# Point mutations in a minibinder against an antirestriction protein

The target was an antirestriction protein from Enterobacteriaceae.

Target sequence: MKDASVVLTKEATTDLGRIFFQTMLFQHYCDYANSACIEFMKRFSDDYEEGFWRYYKVGQNSGFMCPDTDNFYYFELSNYFSGKVSSEAAGIIVTLYILQTCFDDAYKNKDSELCDHFREAIDTLKDYAATIDESGSIFRAID

Starting binder sequence: MTREEEVLADLRRTYGDRLFELAAAQYKKDKASGLVTEADDRAEMAENGFNPEQVDAFMAFLKQ

The predicted pose of the binder on its target:
């Protein structure tokens, strides 16, 4: 059952806003996250062409990034998910994988405040993902 | 250390030196363009979870 609170999305539309978004979400992992999202798309979708990305704030402390295109992407992931997803769904999938990696590293480094941040960000983005039409594909992709 | 310096040090610890580098460079571009106001910048910080003290400190940093 989704949270009674409305999970709102808002696109960052200025370059400074995108910088603040990235650093709020990924903290000091933001350079890694910017590289990793591109590498994820290249590795798991032959359809991906490099380009600009859009950034969406989700709730207070979460969000996702996605390719700035109208394309659909065919993913073949290591967990045997294969399917065609919109740019938004692809971005949510990629962002969840990156956030999990950031959480794992923060945990390894015993940084409890960052662990709490990434756990909250992951949970909030999943709550949002559960509300959209592509939720089935997203949750199979991140399983 | 001044309170402003403490606030900036905490922000740098949380978000890393990269935020400061990228934001400072972008701020200079935005001022040169004339298309972005200080009110816009403050609103972006607030929307990204900066409390008013953090907004004031970071704006002072950007204006250096």
């Amino acid at each position: 059952m989704k949270d009674a609170s409305v999970v709102l999305t808002k696109e960052a539309t200025t370059d400074l806003g995108r910088i603040f978004f990235q650093t709020m979400l990924f903290q000091h992992y933001c350079d890694y996250a910017n590289s990793a999202c591109i590498e994820f798309m290249k590795r798991f979708s032959d359809d991906y062409e490099e380009g600009f990305w859009r950034y969406y704030k989700v709730g207070q402390n979460s969000g996702f990034m996605c390719p700035d295109t109208d394309n659909f992407y065919y993913f073949e992931l290591s967990n045997y998910f294969s399917g065609k997803v919109s740019s938004e769904a692809a971005g949510i999938i990629v962002t969840l994988y990156i956030l999990q990696t950031c959480f794992d590293d923060a945990y390894k480094n015993k940084d409890s405040e960052l662990c709490d941040h990434f756990r909250e960000a992951i949970d909030t983005l999943k709550d949002y993902a559960a509300t959209i039409d592509e939720s089935g594909s997203i949750f199979r992709a991140i399983d | 250390m001044t309170r402003e310096e403490e606030v900036l040090a905490d922000l740098r610890r949380t978000y890393g030196d990269r935020l400061f580098e990228l934001a400072a460079a972008q701020y200079k571009k935005d001022k040169a363009s004339g298309l972005v106001t200080e009110a816009d910048d403050r609103a972006e910080m607030a929307e990204n979870g900066f409390n008013p003290e953090q907004v004031d400190a970071f704006m002072a940093f950007l204006k250096q």

Every structure and outcome described here was predicted by computation, and none was measured.

## Round 1: Y15→T

According to the structural model, Y15→T left binding about level with the starting design, the first reference (the best design so far). In the binder's first helix, tyrosine had rested against target M24, whereas threonine met target T23. One contact may have compensated for the other, and the reference stood.

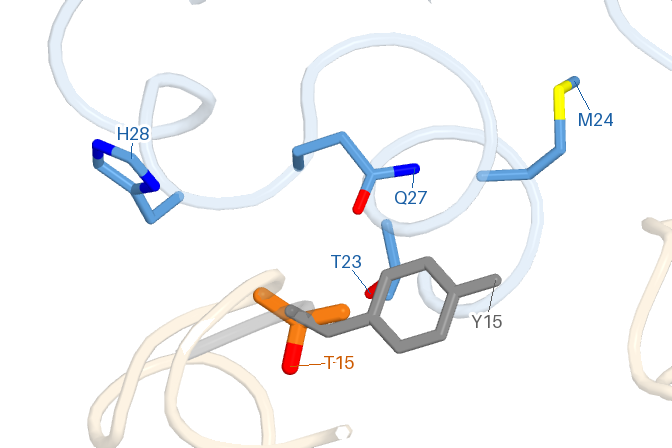
Y15→T, with the old side chain in gray, the new one in orange, and target T23, M24, Q27 and H28 in blue. These views use one predicted model apiece and draw its polar contacts as dashes; only those that persist from model to model count as bonds in the text.

## Round 2: G16→K

G16→K seemed not to matter for predicted binding and was not kept. This loop glycine had no steady partner, while lysine reached target H28, a contact that apparently added little.

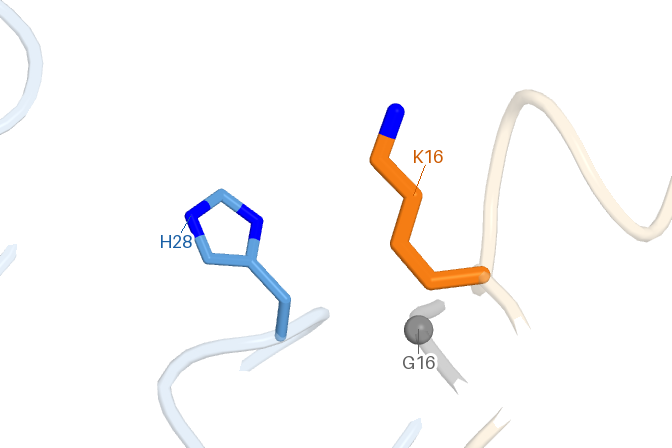
G16→K beside target H28.

## Round 3: D30→M

D30→M was a heavy loser in predicted binding. The aspartate, in helix 2, had only grazed target L16, yet with methionine the binder could not be placed reliably. So faint a contact did not explain the loss.

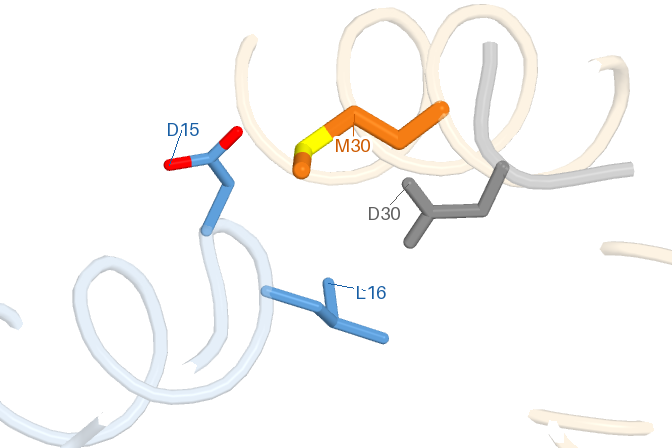
D30→M laid onto the earlier design's pose, with target D15 and L16.

## Round 4: Q26→A

In the model, Q26→A left binding essentially unaffected, and it was not adopted. The helix 2 glutamine had lain against target D15, L16 and I19, and alanine kept the first two. Binder K29 gained a salt bridge to target D15, while binder E44 lost its hydrogen bond to target T14. These and other shifts may have roughly cancelled.

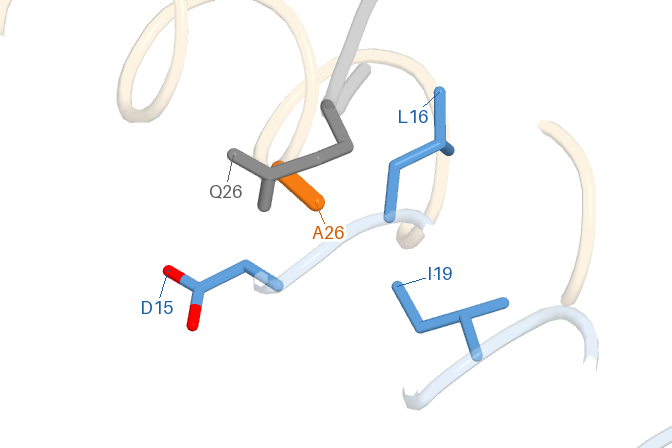
Q26→A with target D15, L16 and I19.

## Round 5: F50→G

F50→G appeared to hurt predicted binding severely. The loop phenylalanine had packed against target F20, and the glycine variant had no dependable bound arrangement. Removing the ring probably sacrificed hydrophobic packing and loosened the loop as well.

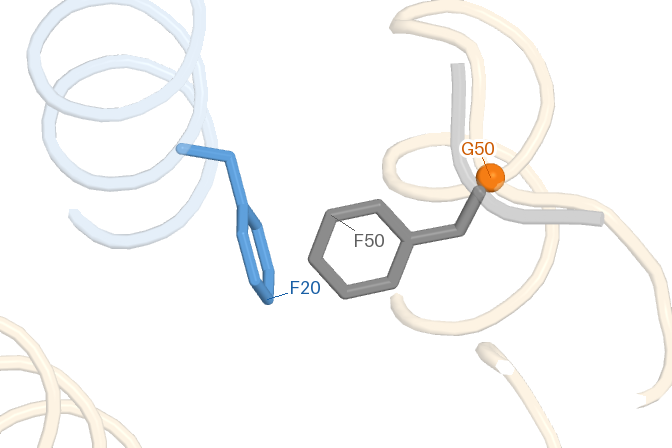
F50→G superimposed on the earlier design's pose, with target F20.

## Round 6: V7→I

V7→I counted as neutral for predicted binding and was set aside. Neither side chain at this helix 1 position made steady contact with the target, so the extra carbon had no evident surface to cover there.

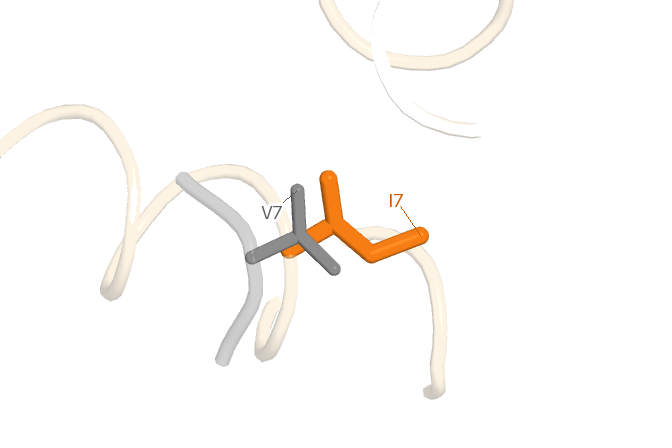
V7→I, with no target residue close enough to be drawn.

## Round 7: F58→T

The model indicated that F58→T decreased binding. From helix 4, phenylalanine had met target F20, but with threonine the binder's placement became uncertain. A short, polar side chain was presumably a poor substitute for one aromatic ring lying against another.

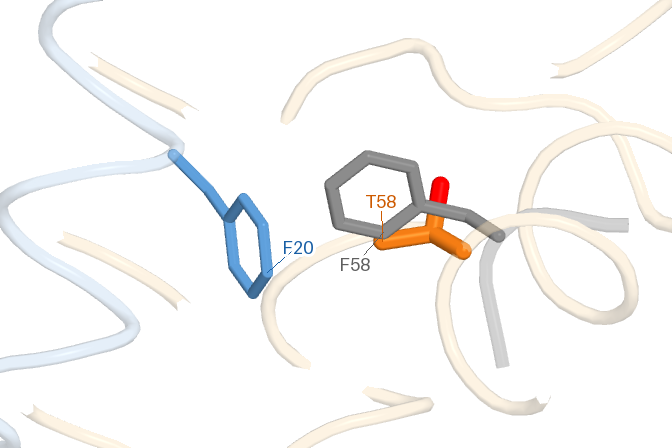
F58→T near target F20.

## Round 8: A23→S

A23→S seemed to help predicted binding greatly, and the variant became the reference. Alanine in helix 2 had brushed target L16 and I19, and serine added only a light touch on target F20.

The clearer changes lay elsewhere. Binder T14 and G16 gained backbone hydrogen bonds to target Q27, and binder Y15 came against target F20. Serine may have acted indirectly, adjusting how the binder sat while remaining small enough to fit.

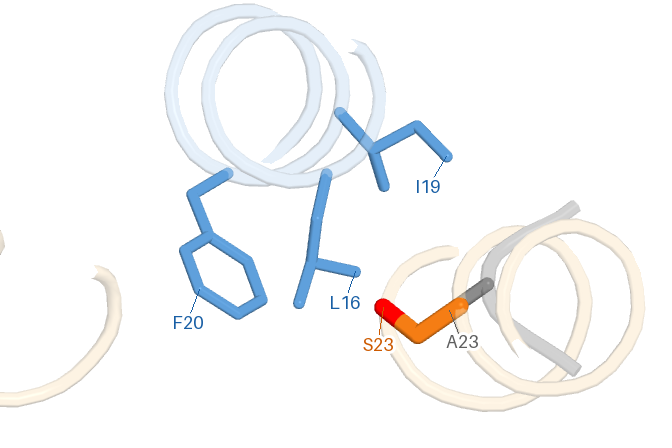
A23→S with target L16, I19 and F20.

## Round 9: L19→F

L19→F lost by a wide margin in predicted binding against the new reference. Leucine in helix 2 had covered target F20 and T23, and phenylalanine reached target I19 as well. However, binder Y15 came away from target F20 and M24, and binder T14 lost its bond to target Q27. The bulkier ring may have gained its contact at its neighbours' expense.

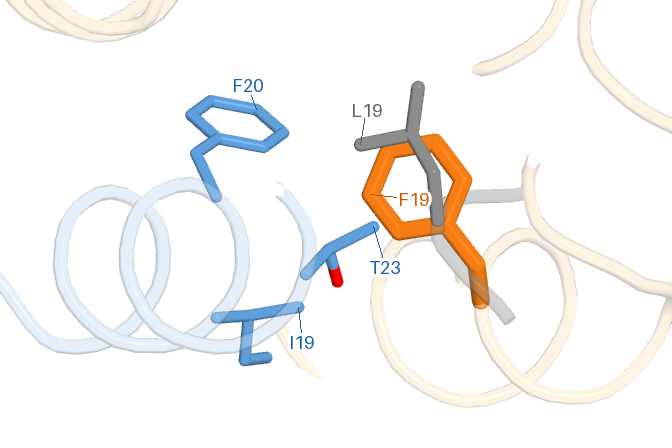
L19→F with target I19, F20 and T23.

## Round 10: D41→F

By the model's account, D41→F sharply decreased binding. The helix 3 aspartate had contacted target L16, and phenylalanine added target F20. Although that looked like a good hydrophobic match, binder Y15 left target F20 and the backbone bonds to target Q27 disappeared, suggesting that the ring disturbed the wider fit.

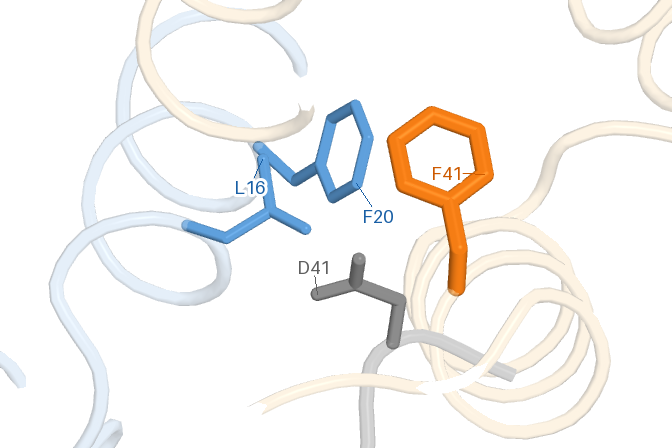
D41→F with target L16 and F20.

## Round 11: F61→Y

F61→Y appeared very damaging to predicted binding. Neither ring at this helix 4 position steadily touched the target, yet binder T14 and G16 lost their bonds to target Q27. The added hydroxyl may have upset the binder's own packing, but no direct contact accounted for the result.

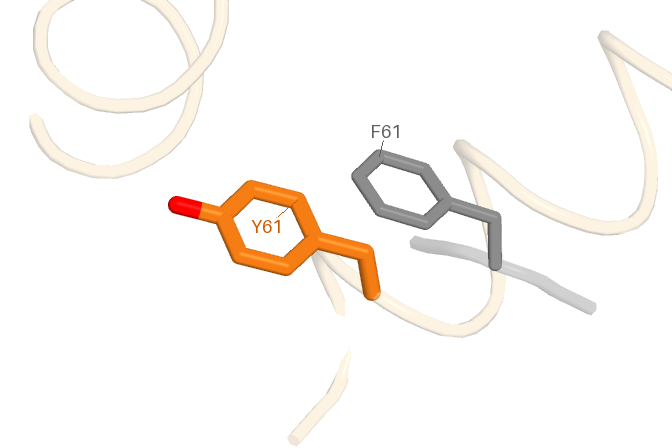
F61→Y, with no target residue near enough to show.

## Round 12: G16→Y

G16→Y was a decided loser, with far poorer predicted binding. Tyrosine lay against target Q27 and H28 in place of glycine's backbone hydrogen bond to Q27, and binder Y15 lost target F20 and T23. Lysine had been tolerated here before A23→S, so the cost could have reflected either the bulky ring or the loop's closer engagement in this reference.

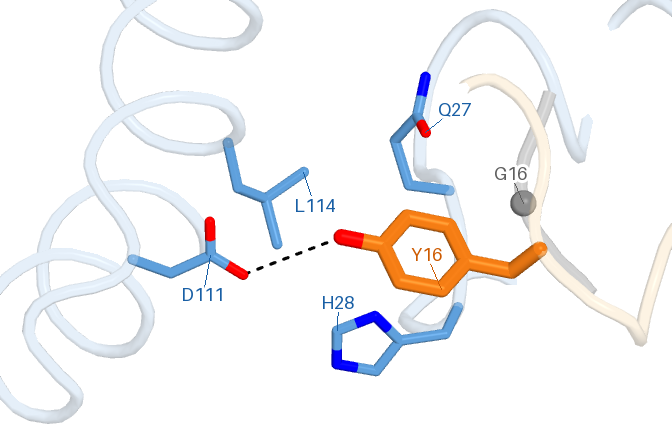
G16→Y with target Q27, H28, D111 and L114.

## Round 13: Y15→H

Modelled binding fell steeply with Y15→H. In this reference, tyrosine spanned target F20, T23 and M24, whereas the smaller, more polar histidine yielded no trustworthy complex. Size alone was an unlikely explanation, since threonine had been tolerated in the starting design. The position may have become more demanding after A23→S, or histidine may have been especially unsuitable.

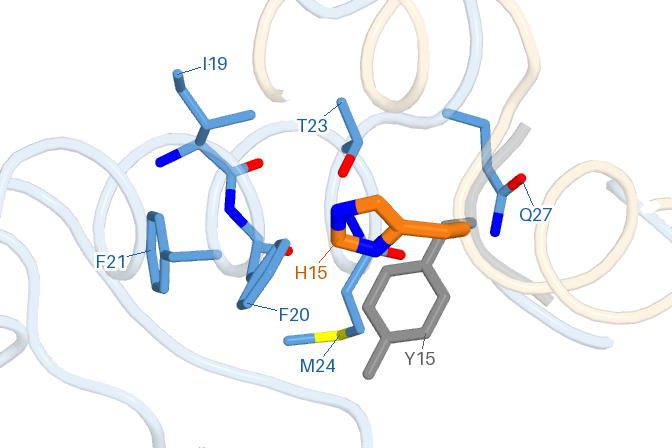
Y15→H laid onto the earlier design's pose, with target I19, F20, F21, T23, M24 and Q27.

## Round 14: E47→Y

E47→Y seemed to weaken predicted binding greatly. The helix 3 glutamate had formed a salt bridge with target K10. Tyrosine still touched that lysine and added packing and a backbone hydrogen bond with target K57, but it offered no negative charge. Losing the ion pair, along with the backbone bonds to target Q27, probably outweighed those gains.

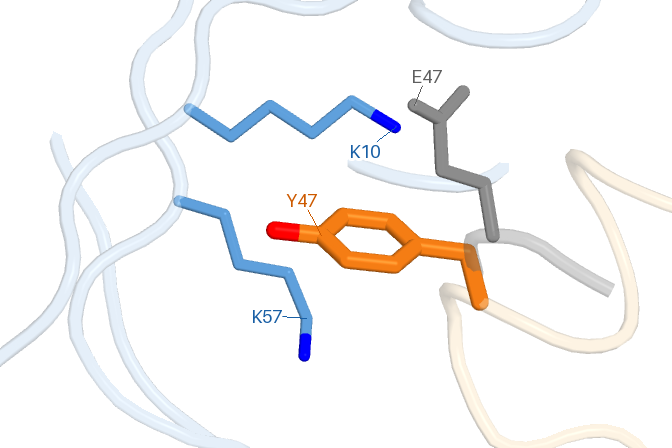
E47→Y with target K10 and K57.

## Round 15: F58→Y

F58→Y came out far behind the reference in predicted binding. Tyrosine preserved the contact with target F20, but binder Y15 shifted from target F20 to Q27, and the backbone bonds to Q27 were lost. Together with the threonine result, this suggested a need for a large, wholly nonpolar side chain.

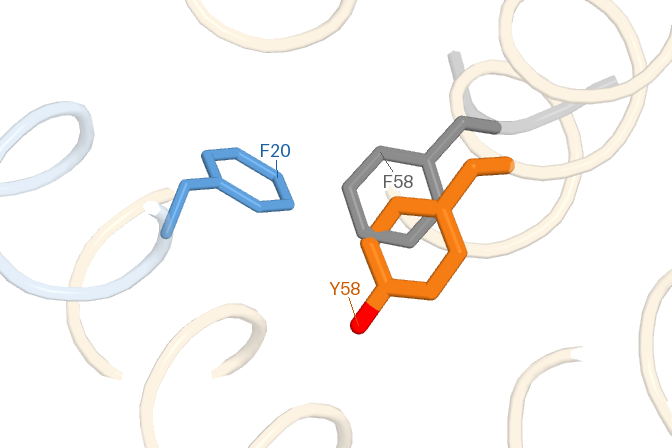
F58→Y beside target F20.

## Round 16: D10→S

According to the model, D10→S increased binding, and it joined A23→S in the reference. Neither residue at this helix 1 position had a steady target partner. Binder N48 and F50 gained contact with target M24, while binder Y15 gave up target F20 and T23, and binder G16 lost its bond to target Q27.

Removing a charge may have favored a slightly different fit, though the contacts did not reveal how. The result also cautioned against treating the lost contacts as indispensable when interpreting earlier rounds.

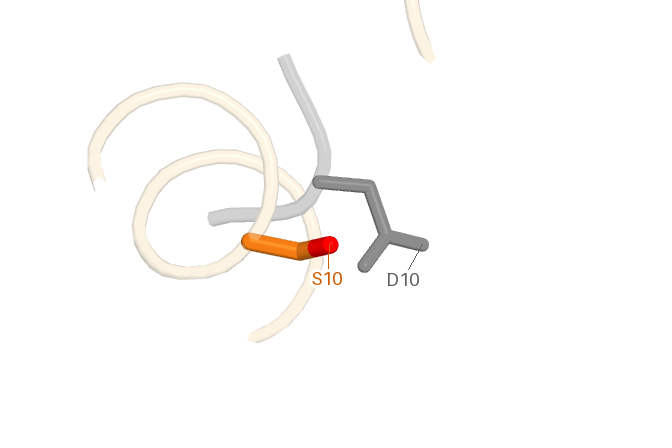
D10→S, with no target residue close enough to appear.

## Round 17: L19→F

Applied to the reference with both serines, L19→F appeared to hurt predicted binding badly. Leucine had contacted only target F20 here, and phenylalanine added target I19 and T23. Meanwhile binder R18 lost target C30, and binder F50 lost target M24. A large penalty in both backgrounds pointed to a side chain too bulky for the site.

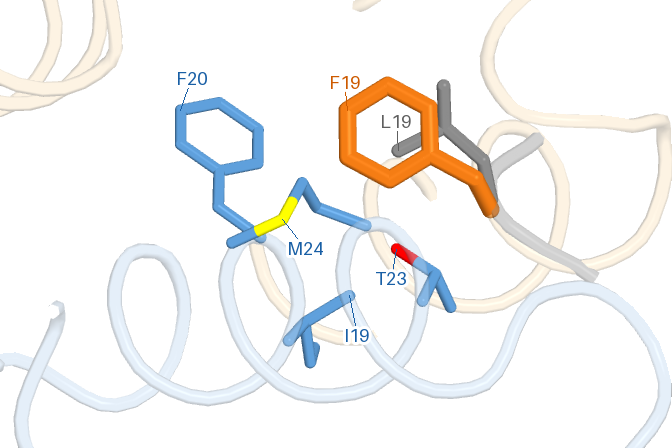
L19→F with target I19, F20, T23 and M24.

## Round 18: D41→F

On the same reference, D41→F was a heavy loser for predicted binding. Phenylalanine again extended the contact from target L16 to F20. Binder Y15 gained target T23 and Q27, and a close approach of like charges between binder D30 and target D15 disappeared. These seemingly favorable changes did not explain the loss, which may have arisen within the binder itself.

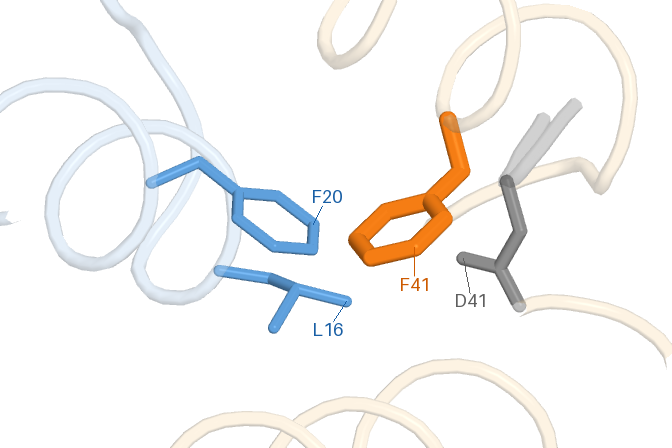
D41→F beside target L16 and F20.

## The design with D10→S + A23→S

The best design overall carried D10→S + A23→S. Its predicted binding was far better than that of the starting design, and its interface was modelled with confidence.

Final binder sequence: MTREEEVLASLRRTYGDRLFELSAAQYKKDKASGLVTEADDRAEMAENGFNPEQVDAFMAFLKQ

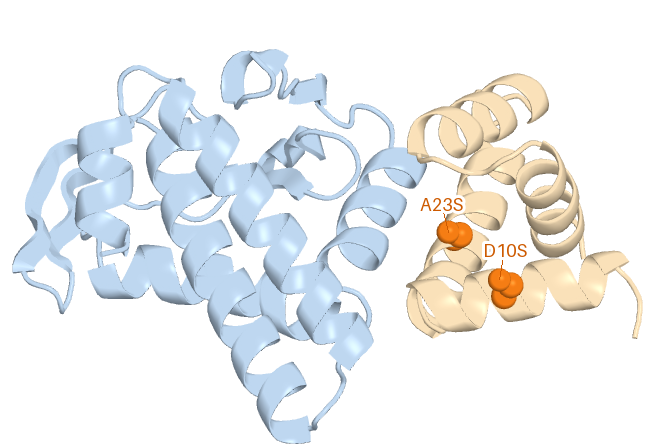
The whole final complex, with the target in pale blue, the binder in pale orange, and the side chains changed by D10→S + A23→S as orange spheres.

## What the target asked of a binder

The predictions favored a closely fitted, largely nonpolar surface around target F20, which was met in the final design by binder L19, E44, M45, N48 and F58. Leucine was preferred to phenylalanine at binder position 19, and phenylalanine to threonine or tyrosine at 58. Alongside, binder Y15, N48 and F50 covered target M24, binder L22 and Q26 met target I19, and binder D41 lay against target L16.

Polar pairs surrounded this patch. Binder R18 formed a salt bridge with target D31, binder E47 another with target K10, and binder E44 a hydrogen bond with target T14. Of these, only E47 was mutated, and the result favored keeping its negative charge. Serine was favored at binder positions 10 and 23, where it made little or no direct contact.

The predictions argued against introducing aromatic bulk at binder positions 16, 19, 41 and 47, adding a hydroxyl to F58 or F61, or removing the ring of F50. Histidine at 15 and methionine at 30 were also disfavored. Extra contact from a larger side chain never improved predicted binding in these rounds, and the gains came from small substitutions that left the hydrophobic side chains in place.